The starting design was a 123-residue nanobody directed at an EthD domain-containing protein from Helotiales.

Target sequence: MTGIATIFYPADATFNLAHYRDKHMPLVLSLWKDIGLSHYFITEMDPECGYCMQVILLWDNIDHFREALESPSAETLMADVPNFSDKGPVILFGTQVGSSK

Starting nanobody: QVQLVESGGGLAQAGGSLRLSCAASGRTISRYVAAWFRQPPGKEREFVAAGSGSGTTTYYADSVKGRFTISRDNAKNTVYLQMNSLKPEDTAVYYCAALDVPPLRRGNVGLYWGQGTQVTVSS

Here is the predicted structure of the unmutated complex.
């Protein structure tokens, strides 16, 4: 069952999109593709939303995301956050229970 | 919550060295990503260095690689920034920050900030 992780950064963050898109997210995929991460989608948010950036992570199973967060690779990825944001993310996640045809 | 207090700033000559300290209290710093940022005069705050909770993974801004070293001393609950080969461009207020790493926590992952310490590098 598809797992969905949704990550937001606050609108008032000083955010380096180039590092996030070109360095951070490729690193995330490289570390987590073999444990269930298949795709990510980066969205620059409309200013009205209260967030500046979103990423959606697609997992083969949401439990694999939970395991990834507990792994040494998560420490590596979280240590990279200050390279692109002066605010921490909001992390939400769950299991996809429906989609359109 | 973690509280952070920086010290060790001051005046240095170009080519000199300074070591900044960031004393943590309230929580052990080992659970946090530690980071240093700086704000040069009239400019936005910018990333300098970060280290993982274990200290095994570090990152540096390109402008400081090879000159600055982030480290930590868990016995003193303190994070350091060793600054060597200082340049006038390193003049800034330096801020210590801690990022709470949420293994399974929903909601906002907070950054906690110190008050800043001034570093001035004269030519």
């Amino acid at each position: 069952m598809t797992g969905i992780a949704t990550i937001f950064y606050p609108a008032d963050a000083t955010f380096n999109l180039a590092h996030y898109r070109d360095k951070h997210m490729p690193l995330v995929l490289s570390l987590w593709k073999d444990i269930g991460l298949s795709h990510y989608f980066i969205t620059e948010m409309d200013p009205e939303c209260g967030y500046c950036m979103q990423v959606i992570l697609l997992w083969d199973n949401i439990d694999h995301f939970r395991e990834a967060l507990e792994s040494p690779s998560a420490e590596t990825l979280m240590a990279d956050v200050p390279n692109f944001s002066d605010k921490g993310p909001v992390i939400l996640f769950g299991t996809q229970v429906g989609s359109s045809k | 919550q973690v509280q952070l207090v920086e010290s060790g700033g001051g005046l240095a000559q170009a080519g000199g060295s300074l070591r900044l300290s960031c004393a943590a209290s309230g929580r052990t710093i080992s659970r946090y990503v530690a980071a240093w940022f700086r704000q040069p005069p009239g400019k936005e705050r910018e990333f300098v260095a970060a280290g993982s909770g274990s200290g095994t993974t570090t990152y540096y801004a390109d402008s400081v690689k090879g000159r600055f070293t982030i480290s930590r001393d868990n016995a003193k609950n303190t994070v350091y920034l060793q600054m060597n080969s200082l340049k006038p461009e390193d003049t800034a207020v330096y801020y210590c920050a801690a990022l709470d790493v949420p293994p399974l926590r929903r909601g906002n992952v907070g950054l906690y900030w110190g008050q800043g310490t001034q570093v001035t590098v004269s030519s």

Residues are numbered sequentially along each chain, not by an antibody scheme. All structures were computed, and each change in binding reflects how a structure prediction model rated that variant's interface, not a measurement.

The nanobody lay along a helical stretch of the target and the loop and strand that follow it. Binder residues V33, A35, F37, F47 and A50 surrounded target P82, while CDR2 met target E75, T76, A79 and D80. Framework R45 formed a salt bridge with target D86, and CDR3 made backbone hydrogen bonds to target G88, P89 and I91. Each trial altered the best nanobody so far, called the template, and was compared with it.

## Trial 1: S54G and N108K

In CDR2, S54 hydrogen-bonded to target E75, and in CDR3, N108 rested against target V90. With glycine and lysine in their places, predicted affinity fell, and the template was kept. The variant had no reliable pose, so the loss could not be traced to either substitution.

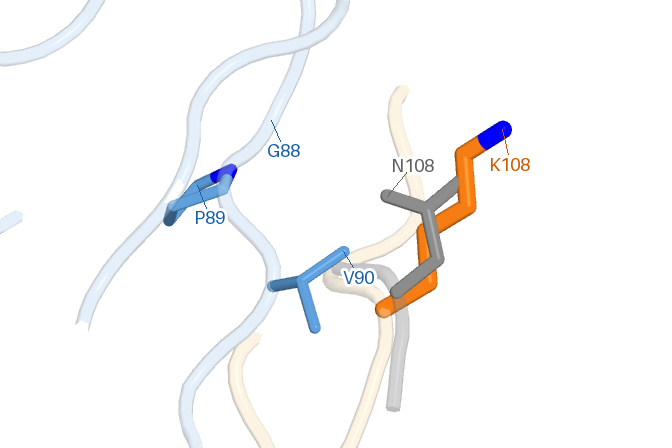
N108K beside target G88, P89 and V90, with the old side chain gray, the new one orange and the target blue. Only one of the repeated predictions is pictured each time, with dashes for its possible hydrogen bonds; the text follows the consensus of the predictions, so the two can differ.

## Trial 2: T57L

CDR2 residue T57 lay against T76 in the target helix. Leucine in its place was expected to hurt and was not adopted. The binder could not be placed with confidence, but a small hydroxyl-bearing side chain may suit this polar neighbour better than a longer hydrocarbon.

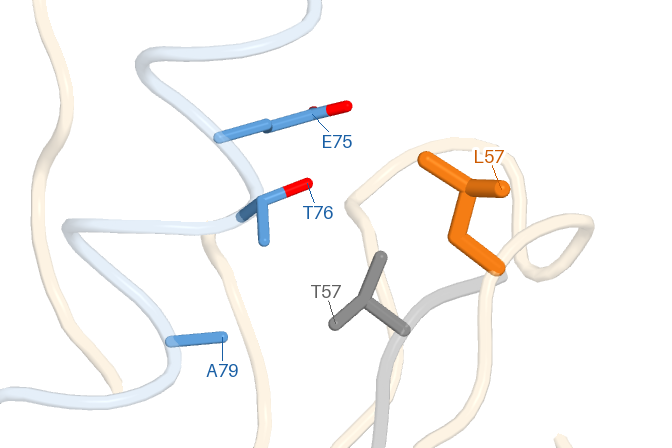
T57L with target E75, T76 and A79.

## Trial 3: T57S and L99P

Serine replaced T57, next to target T76, and proline replaced L99, which packed from CDR3 against target M78 and V81. The modelled interface deteriorated sharply, leaving the template unchanged. No dependable pose emerged. Proline shortens the side chain and constrains the backbone, making it the likelier culprit, though the two changes were not separated.

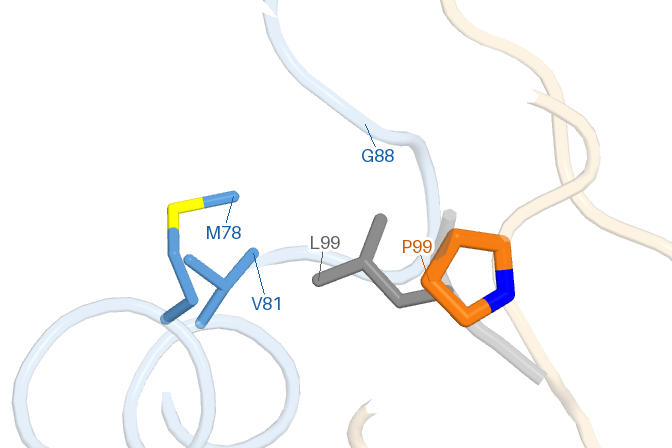
L99P overlaid on the template's pose, with target M78, V81 and G88.

## Trial 4: A35D and T57K

Binder A35 touched target P82, and T57 touched target T76. Putting charges at both positions made predicted affinity fall steeply, and the pair was discarded. The binding geometry was uncertain. Aspartate is costly to strip of water and may have been ill suited to the nonpolar enclosure around P82, while lysine could have added its own penalty.

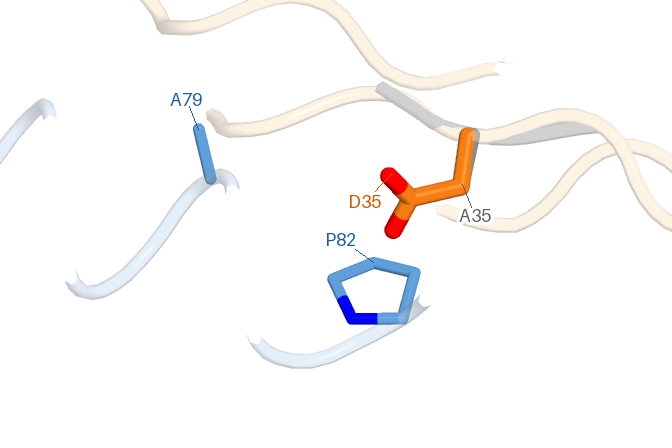
A35D superimposed on the template's pose, near target A79 and P82.

## Trial 5: V33Y

V33 in CDR1 fitted against target M78, A79 and P82. Tyrosine here was expected to hurt badly, so valine stayed. Without a trustworthy pose the cause remained an inference, but the aromatic ring was probably too large for a space so close to the helix.

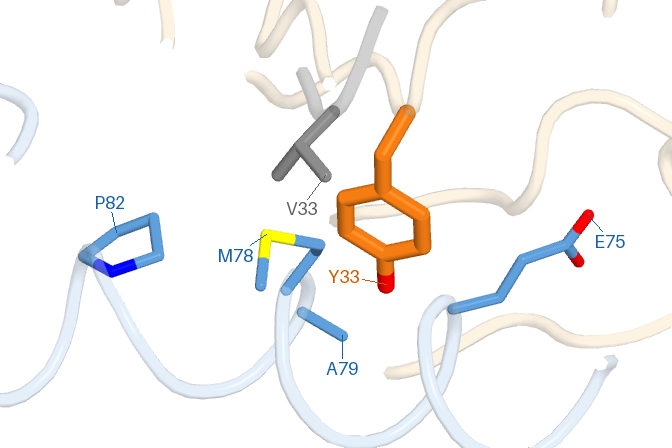
V33Y among target E75, M78, A79 and P82.

## Trial 6: T57P and Y59G

These substitutions changed two CDR2 residues: T57, which touched target T76, and Y59, which hydrogen-bonded to the T76 backbone and covered target A79 and D80. The modelled interface deteriorated, and neither was kept. The pose was unresolved. Glycine could supply neither tyrosine's hydroxyl nor its broad surface, and proline may also have distorted the binder's backbone.

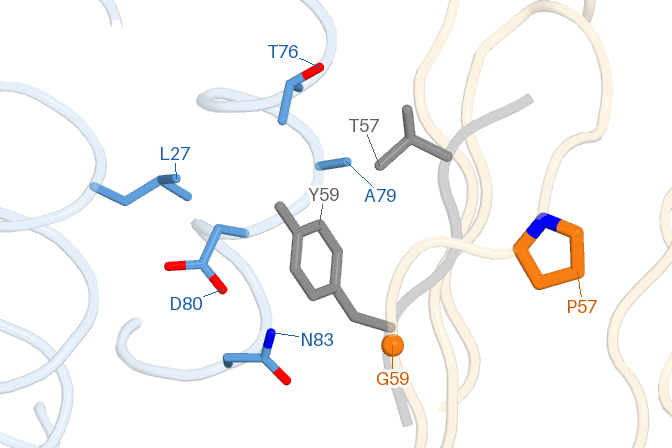
T57P and Y59G with target T76, A79, D80 and N83.

## Trial 7: V33E and L99T

Binder V33 and L99 shared target M78, with V33 also reaching A79 and P82, and L99 reaching V81. When they became glutamate and threonine, predicted affinity fell heavily, and the starting design remained the template. No convincing pose was found. Both changes brought polar groups to a hydrophobic patch, a plausible cost that could not be divided between them.

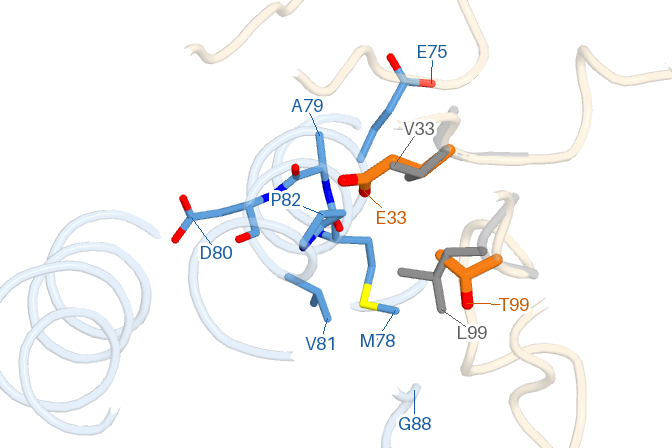
V33E and L99T placed on the template's pose, with target M78, A79, V81 and P82.

## Trial 8: L111M

L111 in CDR3 leaned on D86 and K87 in the target loop. With methionine there, the modelled interface improved greatly, and this variant became the template. M111 touched the same two residues, while binder N108 lost its contact with target V90. The contacts did not explain the gain, although a flexible, unbranched side chain may have followed the loop's surface more closely.

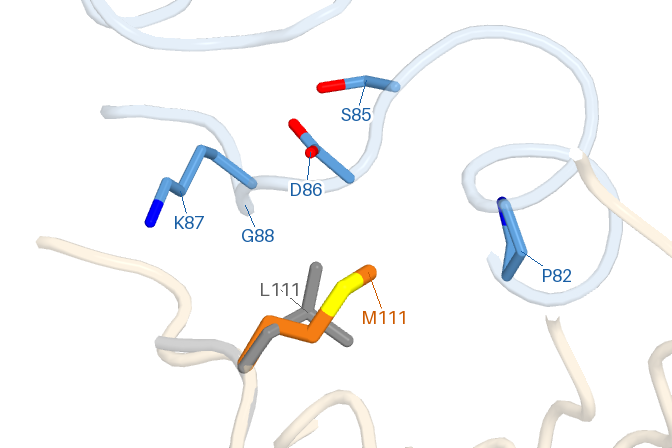
L111M against target S85, D86, K87 and G88.

## Trial 9: S52R and M111Q

CDR2 residue S52 touched and hydrogen-bonded to target E75, while M111 lay against target D86 and K87. Arginine and glutamine in their places were expected to hurt severely and were dropped. The variant lacked a credible pose. Arginine may have been too bulky despite the nearby acid, or glutamine too polar to replace methionine.

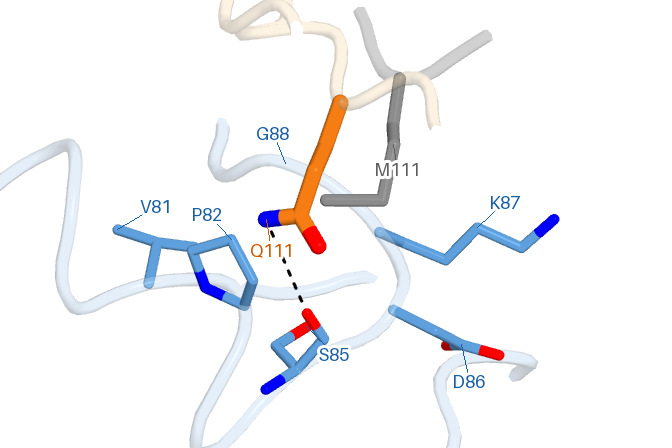
M111Q with target P82, D86, K87 and G88.

## Trial 10: V33I and G107L

Isoleucine replaced V33, beside target M78, A79 and P82, and leucine replaced CDR3 residue G107, whose backbone bonded to that of target I91. Predicted affinity was essentially unchanged, so the template stood. L107 preserved the backbone bond and added packing on target I91 and L92. However, I33 no longer reached P82, and binder S52 and T57 lost hydrogen bonds to target E75 and T76. Gains and losses may have cancelled.

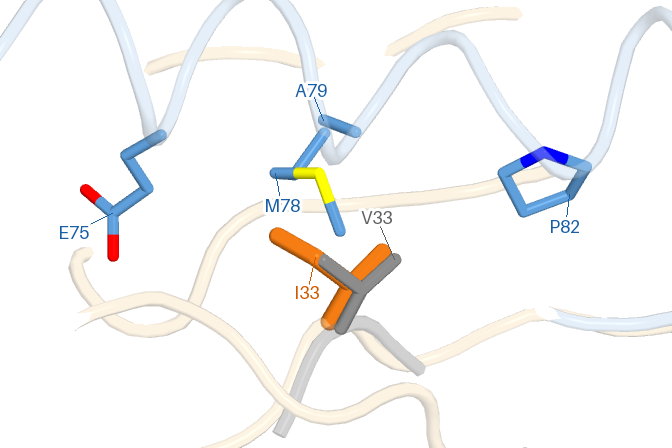
V33I facing target E75, M78, A79 and P82.

## Trial 11: R106G and V109S

In CDR3, R106 only grazed target I91 and F93. V109 packed against target M78, G88, P89 and I91 and made a backbone hydrogen bond to P89. Trimming them to glycine and serine raised predicted affinity, and both were carried forward.

G106 remained peripheral, and S109 kept only its packing and backbone bond with P89. Binder P102 now reached target M78 and I91, while binder L104 left target R66. The loop may have settled differently, with P102 covering surface that valine had vacated, but neither substitution could be credited alone.

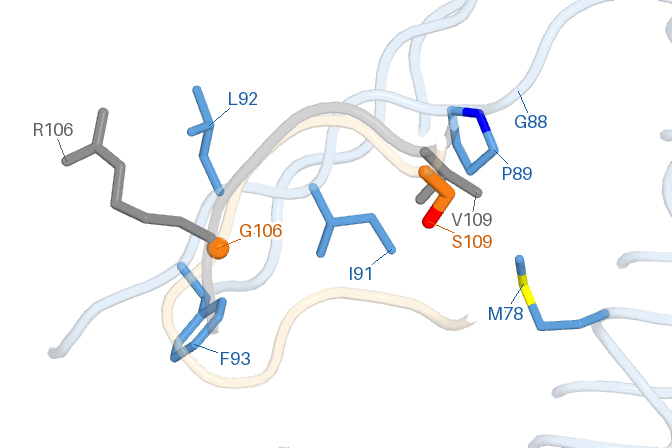
R106G and V109S near target M78, P89, I91 and F93.

## Trial 12: Y59Q and S109L

Y59, which covered target A79 and D80 and bonded to the T76 backbone, became glutamine. S109, which met target P89, became leucine. The pair was expected to hurt and was set aside. Q59 lost the hydrogen bond and only brushed the helix. L109 kept the P89 bond and reached target M78 and I91, as binder P102 lost I91. The added packing apparently did not make up for the missing tyrosine.

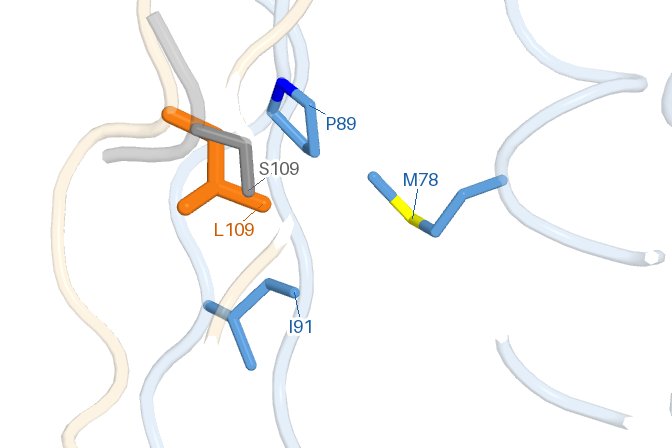
S109L with target M78, P89 and I91.

## Trial 13: L104P and N108R

CDR3 residues L104 and N108 touched target E70 and V90, respectively, in the current template. With proline and arginine installed, the modelled interface improved, giving a new template. P104 made only glancing contact with target E70 and F93, R108 still lay on V90, and binder S52 lost its hydrogen bond to target E75. These contacts offered no clear explanation. Proline might have steadied the loop, but its effect was not isolated.

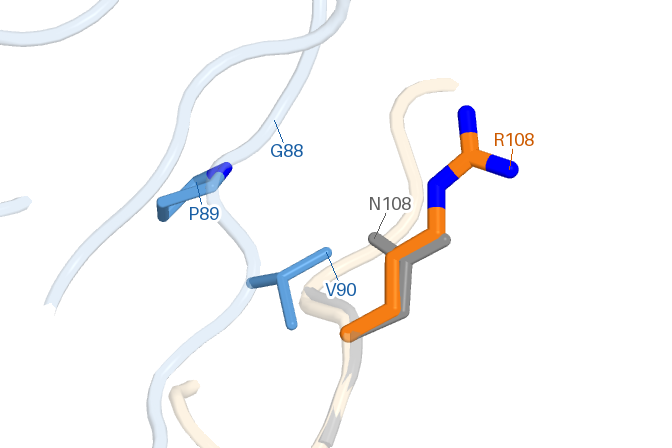
N108R beside target G88, P89 and V90.

## Trial 14: A35D and T57E

Acidic residues replaced A35, next to target P82, and T57, which now hydrogen-bonded to target T76 as well as touching it. Predicted affinity fell sharply, and the template was retained.

D35 still met P82, and E57 touched T76 without the hydrogen bond. Binder G53 gained a backbone bond to target E75, but V33 lost P82 and R45 came near the like-charged target K87. As in trial 4, a charge beside P82 was a likely liability, again confounded by a change at position 57.

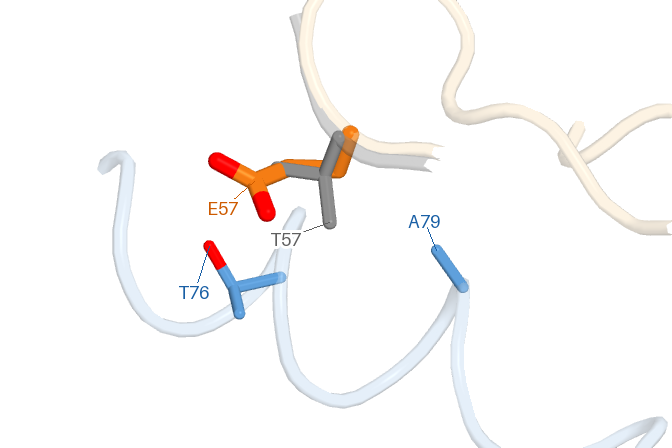
T57E next to target T76 and A79.

## Trial 15: S54Y and G107A

Binder S54 hydrogen-bonded to target E75, and G107 was paired through its backbone with target I91. Changing them to tyrosine and alanine made the modelled interface deteriorate, so neither was adopted. Both hydrogen bonds disappeared, and binder P102 lost target L69, despite new contacts from binder T57 and S109 to target A79 and G88. Leucine had preserved the I91 bond in trial 10, so simple crowding by alanine seemed an unlikely cause.

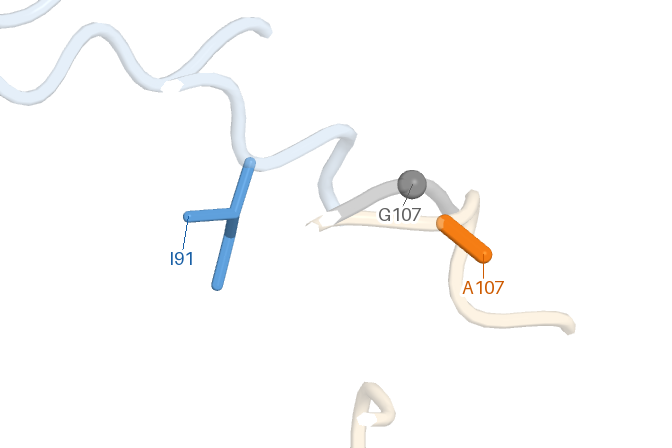
G107A alongside target I91.

## Trial 16: G53N and L99I

G53 in CDR2 skimmed target E75, and L99 packed against target M78 and V81. Asparagine and isoleucine at these positions were expected to hurt greatly and were rejected.

N53 gained contact with E75, but I99 exchanged leucine's partners for target P82. Binder V33 lost P82, P102 lost target M78 and I91, V101 met target A74 and E75, and R45 approached target K87. This reshuffling suggested that side-chain shape mattered at position 99, though N53 may have contributed.

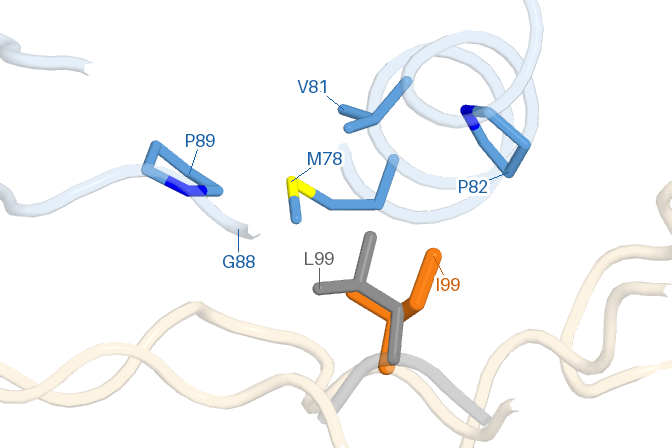
L99I among target M78, V81, P82 and P89.

## Trial 17: T57S and S109V

Serine replaced T57, the hydrogen-bonding partner of target T76, and valine returned at position 109, where serine met target P89. Predicted affinity held about level, and the template stayed. S57 kept both the bond and the packing, probably because it retained a short reach and a hydroxyl. V109 added target M78 and I91, and binder S52 regained its E75 bond, without net benefit. This tolerance pointed toward L99P and Y59Q as the costly changes in trials 3 and 12.

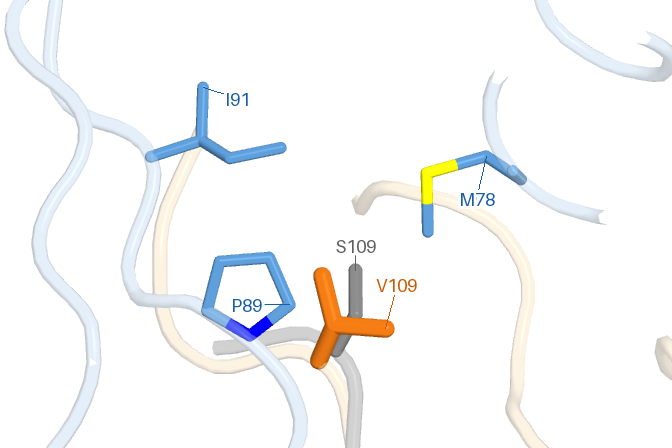
S109V with target M78, P89 and I91.

## Trial 18: G107P

Proline alone replaced G107, the backbone partner of target I91. The modelled interface deteriorated markedly, and glycine was kept. P107 lost that bond and only grazed target V90, while binder V101 took over target M78 from P102. Proline has no backbone NH and restricts the chain's shape, either of which could have prevented pairing with the target strand.

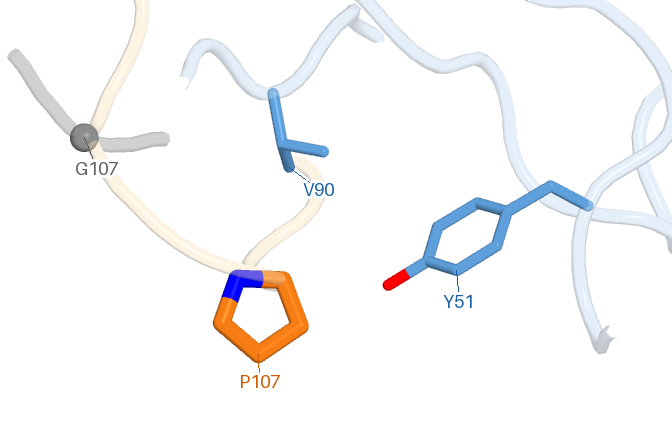
G107P near target Y51 and V90, with the earlier binder laid onto the variant's pose.

## Trial 19: S54Y

S54, hydrogen-bonded to target E75, was changed to tyrosine on its own. The substitution was expected neither to help nor to hurt, and the template remained. Y54 made no hydrogen bond and scarcely reached E75, and binder S52 also lost contact with it. The bond therefore seemed dispensable, which implicated G107A, alone or in combination, in the decline of trial 15.

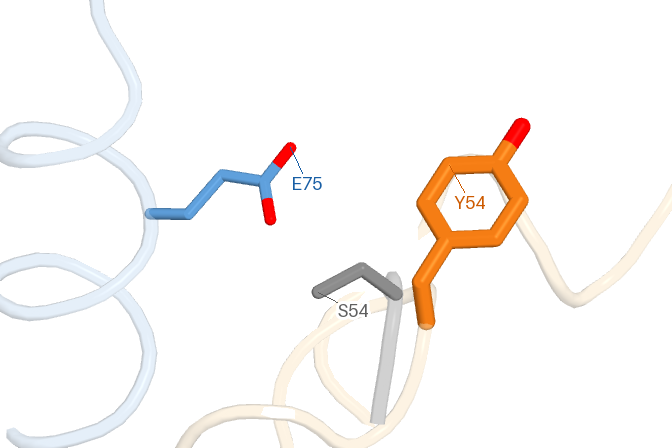
S54Y beside target E75.

## What the predictions favor

The best design came from trial 13 and carried L104P, R106G, N108R, V109S and L111M, all in CDR3. Its interface was confidently modelled, and its predicted affinity was far above that of the start.

Final nanobody: QVQLVESGGGLAQAGGSLRLSCAASGRTISRYVAAWFRQPPGKEREFVAAGSGSGTTTYYADSVKGRFTISRDNAKNTVYLQMNSLKPEDTAVYYCAALDVPPPRGGRSGMYWGQGTQVTVSS

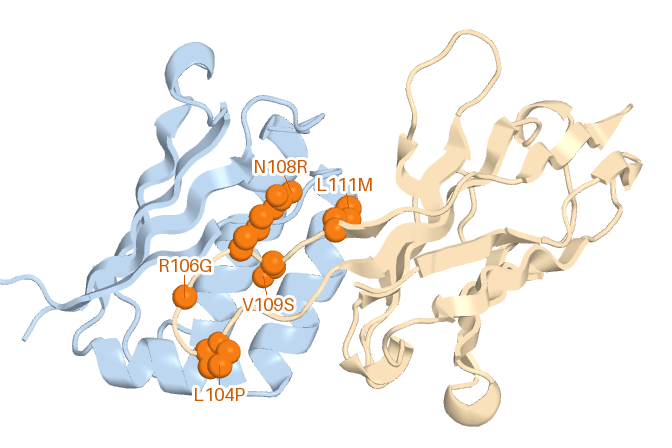
The final complex, with the target pale blue, the binder pale orange and the side chains that differ from the start as orange spheres.

The predictions favor a close nonpolar fit around target M78, A79, V81 and P82, with small residues at binder positions 33 and 35 and leucine at 99. Along the helix, they favor a short hydroxyl-bearing residue at 57 for target T76 and tyrosine at 59 over A79 and D80. The hydrogen bonds to target E75 appeared less important.

Against target D86 and K87, methionine at binder position 111 gave the only gain attributable to a single substitution. Binder F37, F47, W113 and the R45 salt bridge were present in both the starting and final designs but were never varied. At the target strand, the predictions favor keeping the backbone bonds from binder 107 to I91 and from 109 to P89, with glycine at 107 and serine or valine at 109. Glycine at 106, proline at 104 and arginine at 108 were favored only as members of pairs.

The changes to avoid, on these predictions, are aromatic bulk at binder position 33, leucine at 57 and anything that breaks the backbone pairing at 107, especially proline. Paired substitutions also argue, less directly, against charges beside target P82, reshaping L99 and removing the ring of Y59.